# A nanobody against a Paludibaculum gamma-glutamylcyclotransferase

The surface covered by this nanobody is built mostly from loops of its target, a gamma-glutamylcyclotransferase from Paludibaculum. A glycine-rich stretch ending in a tyrosine lies beside an acidic segment, with helical residues along one edge. All structures and outcomes here came from computer prediction, and none was measured.

Target sequence: MATFETEFLFVYGTLMSGVDNQWSLRLWRACGQPSEAKVPGRLYTLGGYPGMKDPLDGEAAWVHGQLAQLPDSPALLADLDAYEGDEFVRLRRTATLRDGRIVPVQVYMYQPEVDENQRIWSGRFTFAQ

Starting nanobody: QVQLVESGGGLVQAGGSLKVSCAASGRTISKNSLAWFRQAPGKEREFVSGIRSSGWAKYADSVKGRFTISRDNTKNTVSLQMDSLKPEDTAVYYCAAARDGYGALFIEDDYDYWGQGTQVTVSS

Backbone model:
Amino acid sequence: MATFETEFLFVYGTLMSGVDNQWSLRLWRACGQPSEAKVPGRLYTLGGYPGMKDPLDGEAAWVHGQLAQLPDSPALLADLDAYEGDEFVRLRRTATLRDGRIVPVQVYMYQPEVDENQRIWSGRFTFAQ
Amino acid sequence: QVQLVESGGGLVQAGGSLKVSCAASGRTISKNSLAWFRQAPGKEREFVSGIRSSGWAKYADSVKGRFTISRDNTKNTVSLQMDSLKPEDTAVYYCAAARDGYGALFIEDDYDYWGQGTQVTVSS
Repeated sequence: MATFETEFLFVYGTLMSGVDNQWSLRLWRACGQPSEAKVPGRLYTLGGYPGMKDPLDGEAAWVHGQLAQLPDSPALLADLDAYEGDEFVRLRRTATLRDGRIVPVQVYMYQPEVDENQRIWSGRFTFAQ
Repeated sequence: QVQLVESGGGLVQAGGSLKVSCAASGRTISKNSLAWFRQAPGKEREFVSGIRSSGWAKYADSVKGRFTISRDNTKNTVSLQMDSLKPEDTAVYYCAAARDGYGALFIEDDYDYWGQGTQVTVSS
């Protein structure tokens, strides 16, 4: 029996819709319209892009971003993993949509240690304009 | 808008060490990925090492354990410390900067700004 599950990628930085780089453009050509969402987590600046960590136990912290509905394309995910490098690892988490729906997502989680002085308390990364 | 100028190249004996540096002017590059590529005579330019704005670094297999990339955002520079040099490391070394601070680092087409290069010659 063959099954296909709808999968989403949660993006919160360089892959967000409207960011001027080839990987964001490639992602969004393959996916539909972005949906706004949030995932439990802590957001940190890394000097030009963000990294996400899990929240502390019991902490009410959110990272805000977008959902990309992934096509059935293992090559796209493999290429995105190569783009992200081992600075990040792609893990499954749960996102909350603006309308309150809860969906499973994949998200690139930052692996190295962070300095709390780098915390983005709003949970939203914005590029300088 | 960004000018990159390499320095520190020269002649060194095999087994020796050399540090090349790249100074950026025109604007601050603290939020840019930076890299070193090299080109030996008659060969295509190849990736040596790169560094994201976070400090996460990547190295070509041929230089791992011997070369160390570093950045100094206060001096607006990127450097490559080259130890245990071999004659095969002889090349013109180019500094490059991408428009953003991320990316895979080894992809030549991601770099929009390039220096003129500095010659490194390793004698046998």

Numbering runs sequentially along each chain, without an antibody numbering scheme. Every change was made in the nanobody, and each design was built on and compared with the best one so far, called the reference.

## CDR2 and its neighbours at the acidic segment

The first design combined R52G and G101N. R52, in CDR2, lay against the target's Y49, hydrogen-bonded to the backbone of Y83 and E84, and formed a salt bridge with E87, while G101, in CDR3, only grazed Y49. Predicted affinity decreased sharply, and no reliable binding mode emerged. Removing a positive charge anchored in an acidic patch was a plausible cause, although G101N may have contributed.

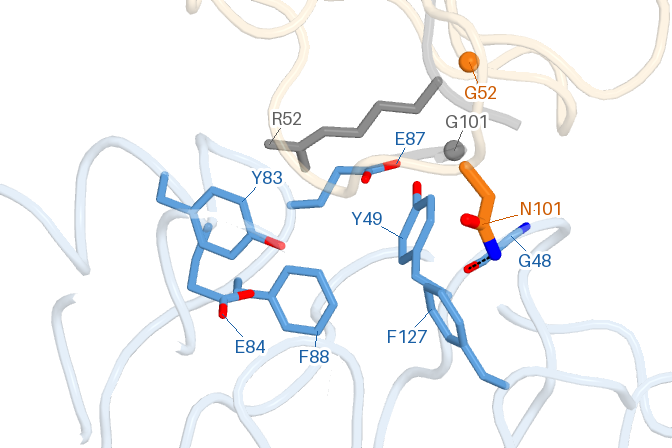
R52G and G101N near the target's Y49, Y83, E84 and E87, with old side chains in gray, new ones in orange and target residues in blue. Dashes in these pictures mark polar contacts in a single prediction; some don't hold up in repeat predictions, and the text doesn't count them.

K31N, W56R and G101L came next. K31, in CDR1, rested on the target's G47; W56 covered G85 and E87 and hydrogen-bonded to D86; G101 skimmed Y49. The design underperformed badly in silico and could not be placed with confidence. Arginine might seem suited to an acidic loop, but it cannot reproduce the broad face of tryptophan. The three effects could not be separated.

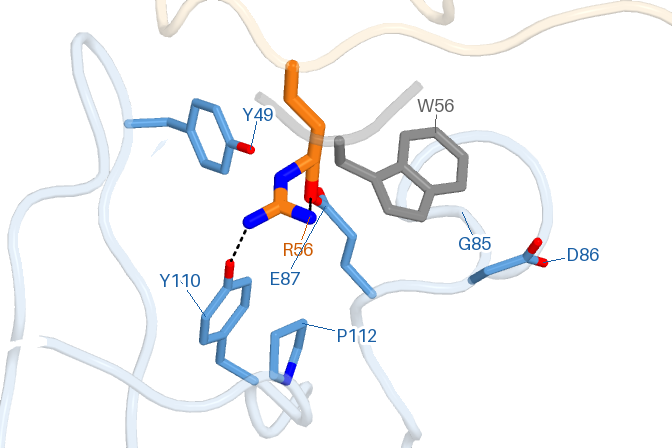
W56R beside the target's G85, D86 and E87.

D100N altered a CDR3 residue that just reached the target's N21. It was predicted to improve binding and became the reference. N100 had no persistent contact, and the nanobody's Y102 lost its interactions with the target's E84 and F88, so contacts did not explain the gain. Removing a negative charge near an acidic surface may have helped.

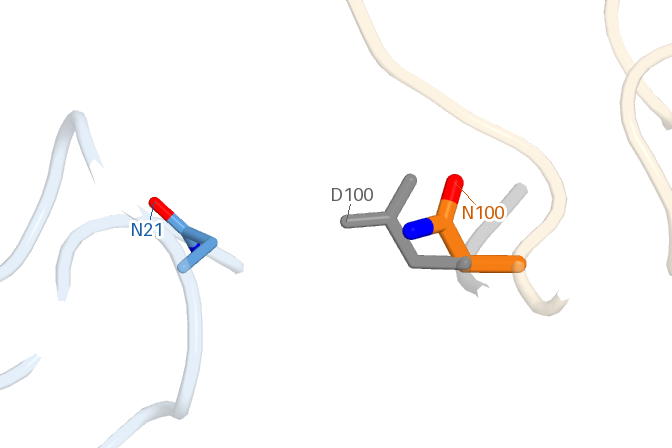
D100N near the target's N21.

## The L46–Y49 loop and the flanking CDRs

R52K, S53L and G103R were introduced together. R52 held the acidic segment, S53 sat against the target's G47 and hydrogen-bonded to the backbone of L46 and G47, and G103 brushed Y83. These changes were predicted to weaken binding greatly, leaving no dependable model of the complex. Keeping a positive charge at 52 was not enough in this combination. Lysine offers fewer hydrogen bonds than arginine, and leucine has no hydroxyl.

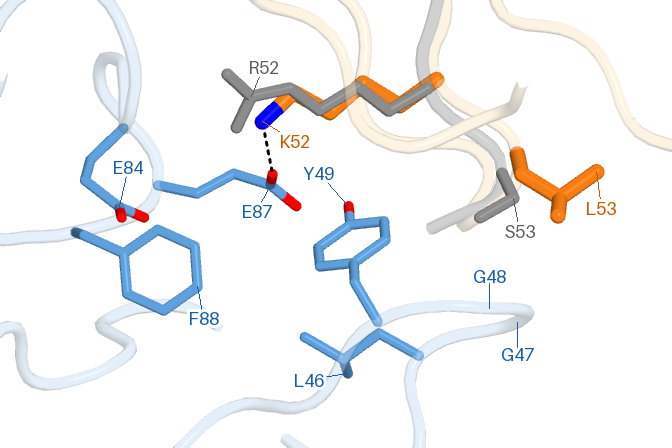
R52K and S53L near the target's L46, G47, Y49 and E87.

S54G removed a side chain that touched the target's Y49 and hydrogen-bonded to Y49 and E87. Predicted affinity decreased. G54 kept the main-chain hydrogen bond to L46, and the nanobody's S53 exchanged its bond to the G47 backbone for one to G48. In this background, apparently, nothing made up for the lost serine contacts.

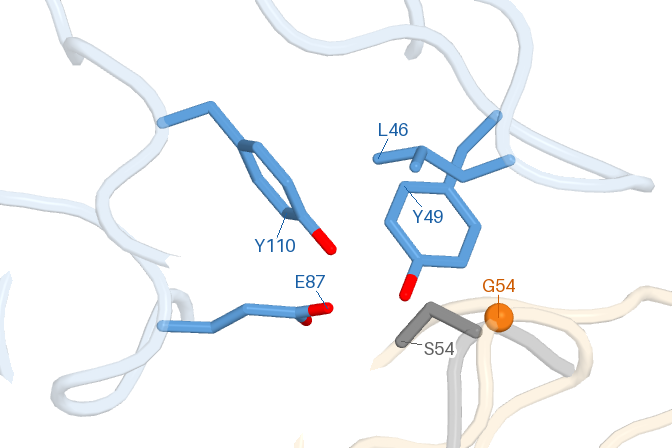
S54G beside the target's L46, Y49 and E87.

Another design carried R52F, S54T and Y102N. R52 and S54 both engaged the target's Y49 and E87, while Y102 nestled against T14, Y49 and Y83. It underperformed the reference by a wide margin in silico, with no convincing placement. Phenylalanine cannot form a salt bridge, though threonine's branching or the shorter side chain at 102 could also have mattered.

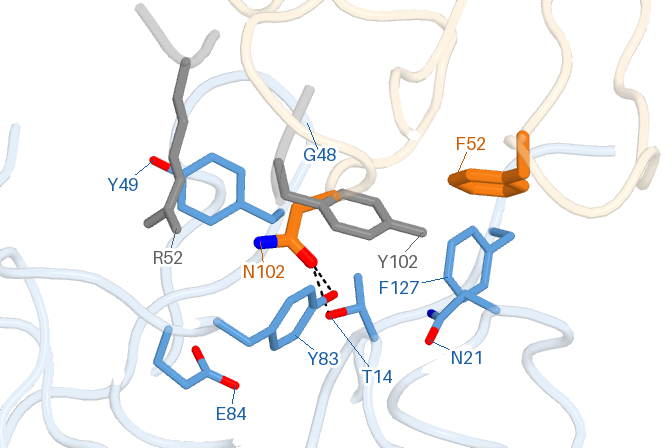
Y102N and R52F near the target's T14, Y49, Y83 and E84.

R52L with S53N replaced the partner of the target's E87 and the serine bonded to the backbone of L46 and G47. The pair was predicted to impair binding severely, and the nanobody's position became uncertain. Leucine would leave the acidic segment without its countercharge, and asparagine may not fit where serine did.

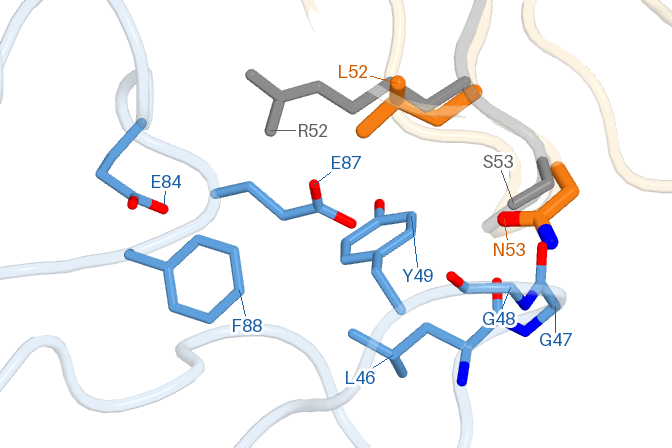
R52L and S53N, with the variant laid onto the earlier design's pose, near the target's L46, G47, Y49 and E87.

K31Y and D110E changed the lysine resting on the target's G47 and an aspartate that by now only brushed Q22. This design outperformed the reference in silico and replaced it. Y31 still lay on G47, and E110 lightly touched Q22 and W23. A flat ring should suit the exposed backbone of a glycine-rich loop, but neither change was tested alone.

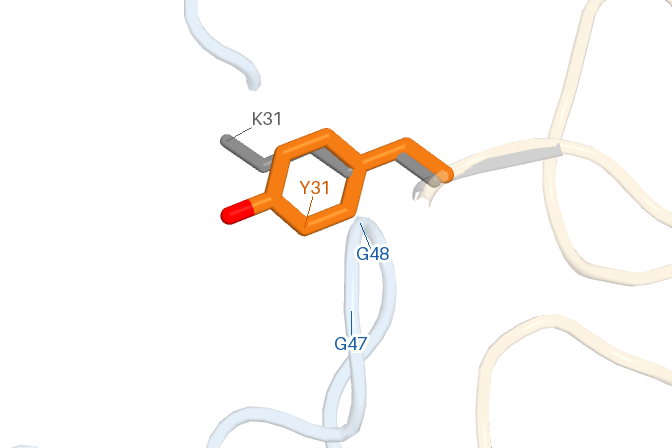
K31Y beside the target's G47 and G48.

S53G took away the serine side chain lying against the target's G47, at a position that hydrogen-bonded to the L46 and G47 backbone. Predicted affinity decreased steeply. G53 was left with marginal contact to both residues, and a new hydrogen bond from the nanobody's E110 to the target's Q22 did not compensate. As a single change, this was good evidence for serine here, probably because a small hydroxyl can reach backbone groups at close quarters.

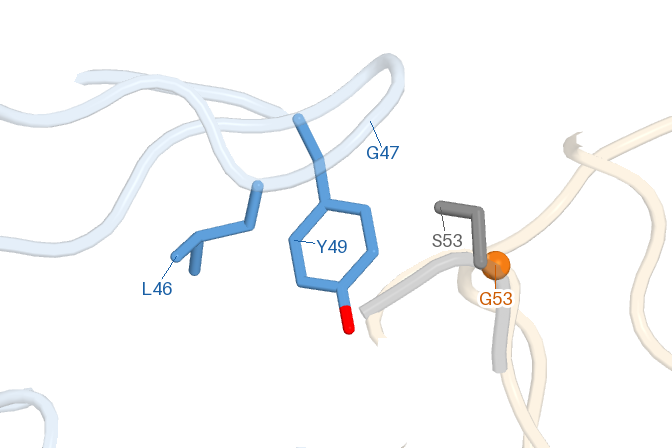
S53G near the target's L46, G47 and Y49.

## CDR3 and CDR2 around Y83

R52P and G103L replaced the arginine bound to the target's Y83, E84 and E87 and the glycine skimming Y83. They were predicted to weaken binding drastically, and no trustworthy complex was obtained. Proline supplies none of arginine's polar interactions and could have distorted CDR2, while leucine added bulk to CDR3.

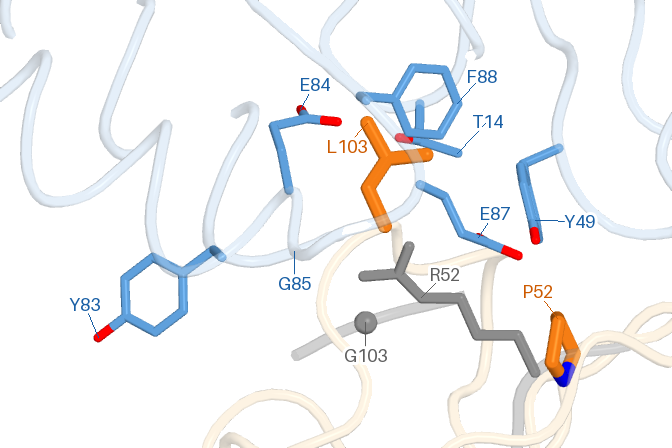
R52P and G103L near the target's Y49, Y83, E84 and E87.

F106H changed a CDR3 residue in only slight contact with the target's A82. The design underperformed in silico. H106 made no lasting target contact, although the nanobody's Y31 now also reached G48. Such small differences offered no clear explanation.

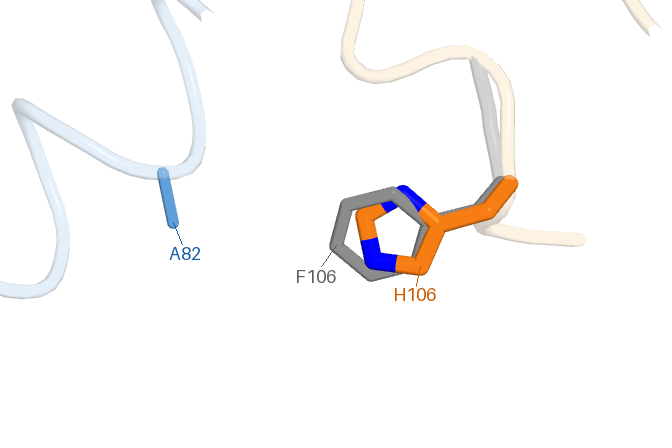
F106H near the target's A82.

S53P, S54E and G103E altered both serines along the target's L46–Y49 loop and the glycine next to Y83. Predicted affinity decreased greatly, with no credible binding mode. Proline removed the hydroxyl at 53, and the added glutamates may have been repelled by the target's acidic segment.

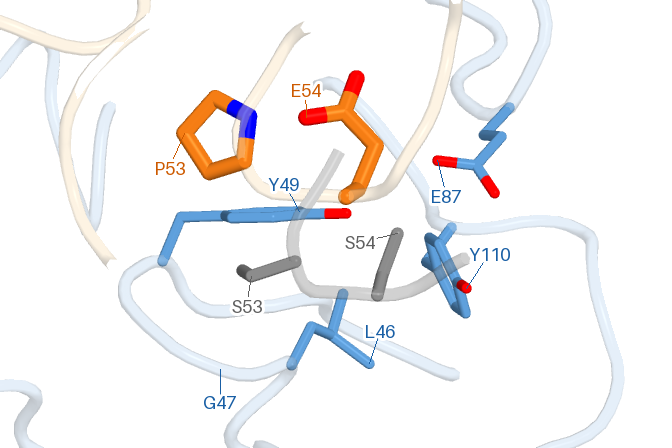
S54E and S53P near the target's L46, G47, Y49 and E87.

Y102Q, F106H and I107Y were all in CDR3. Y102 had lain against the target's T14, N21, Y49 and Y83, F106 had grazed A82, and I107 had rested on W23. Together they were predicted to strengthen binding, and all three were carried forward.

Q102 stayed against Y49 and Y83 and hydrogen-bonded to T14, Y83 and E84. Y107 kept the W23 contact, while H106 again had no steady partner. Elsewhere, Y31 extended to the target's G48 and A128, S53 switched its bond from G47 to G48, and W56 lost its bond to D86. Because F106H alone had been unfavorable, the gain probably came from glutamine's polar contacts, aromatic packing by Y107, or both.

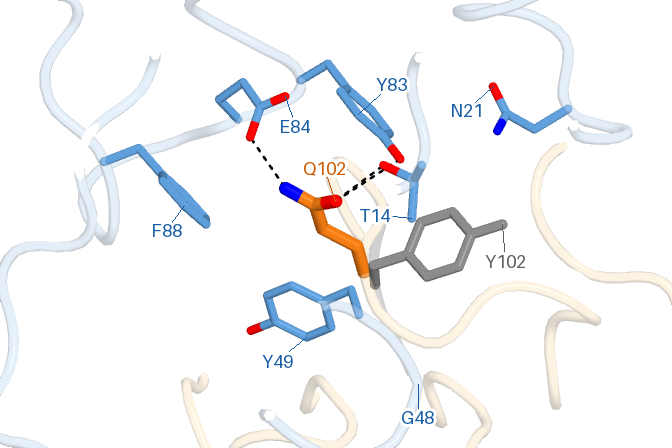
Y102Q among the target's T14, N21, Y49, Y83 and E84.

S54G was then made in this new reference, where the serine still hydrogen-bonded to the target's Y49 and E87. It was predicted to improve binding and was kept. G54 preserved the main-chain bond to L46, and the nanobody's A104 gained contact with Y83. The same serine contacts were lost as in the earlier S54G design, so the reversal pointed to the intervening changes. Perhaps glycine let the remodelled interface settle more closely.

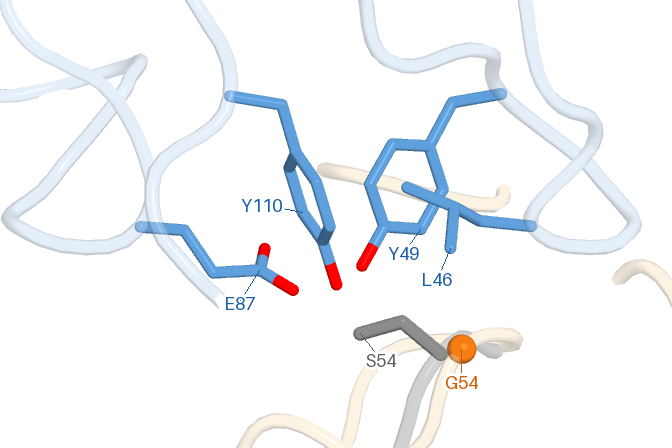
S54G near the target's L46, Y49 and E87.

G103L, on its own, enlarged the glycine that brushed the target's Y83. It was predicted to impair binding. L103 still made only slight contact with Y83, while N100 lost a hydrogen bond to that residue, Q102 stopped packing against it, and A104 left W23. New contacts from W56 to the target's G85, the Q102 backbone to Y83, and E110 to W23 did not offset this. Leucine probably disturbed the shape of CDR3.

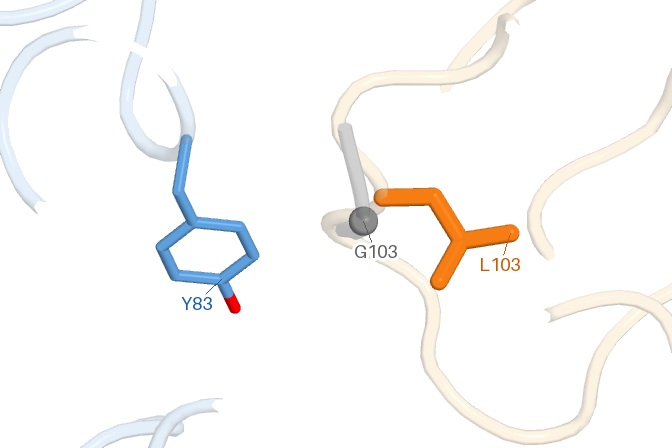
G103L beside the target's Y83.

## The whole interface

The best design carried K31Y, S54G, D100N, Y102Q, F106H, I107Y and D110E. It far outperformed the starting nanobody in silico, and its interface was predicted with confidence.

Final nanobody: QVQLVESGGGLVQAGGSLKVSCAASGRTISYNSLAWFRQAPGKEREFVSGIRSGGWAKYADSVKGRFTISRDNTKNTVSLQMDSLKPEDTAVYYCAAARNGQGALHYEDEYDYWGQGTQVTVSS

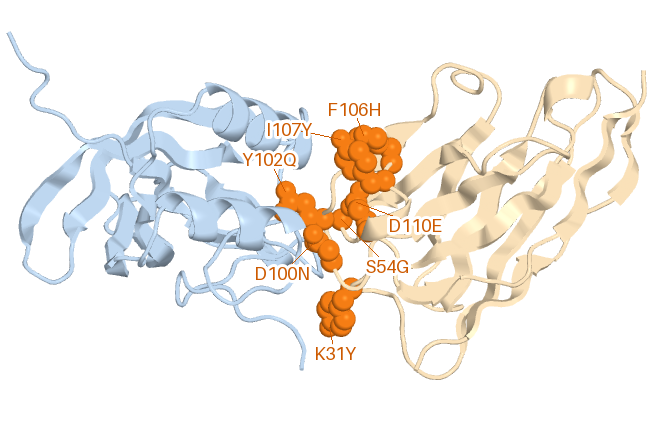
The final complex, with the target in pale blue, the nanobody in pale orange and side chains that differ from the start as orange spheres.

The predictions favor a CDR2 that grips both the glycine-rich loop and the acidic segment. Serine at 53, bonded to the target's L46 and G48 backbone, had the clearest support. Arginine at 52 paired with E87 and bound the Y83 and E84 backbone; every design lacking it lost a reliable placement, though all carried other changes. W56 covered E87 and bonded to D86. Position 54 bound L46 through its main chain, and the choice of serine or glycine depended on the background.

Around this core, the models favor aromatic rings at 31, over the target's G47, G48 and A128, and at 107, against W23. They also favor glutamine at 102, reaching T14 and E84, although these three residues each arrived with other changes. Neutral asparagine was preferred to aspartate at 100 and ultimately bonded to Y83. In the final model, A104 lay against the target's W23 and Y83, R99 paired with D20, and D109 bonded to Q22.

The predictions argue against replacing R52 or S53, adding bulk at G103, or making F106H alone, and more tentatively against adding negative charge near the target's acidic segment.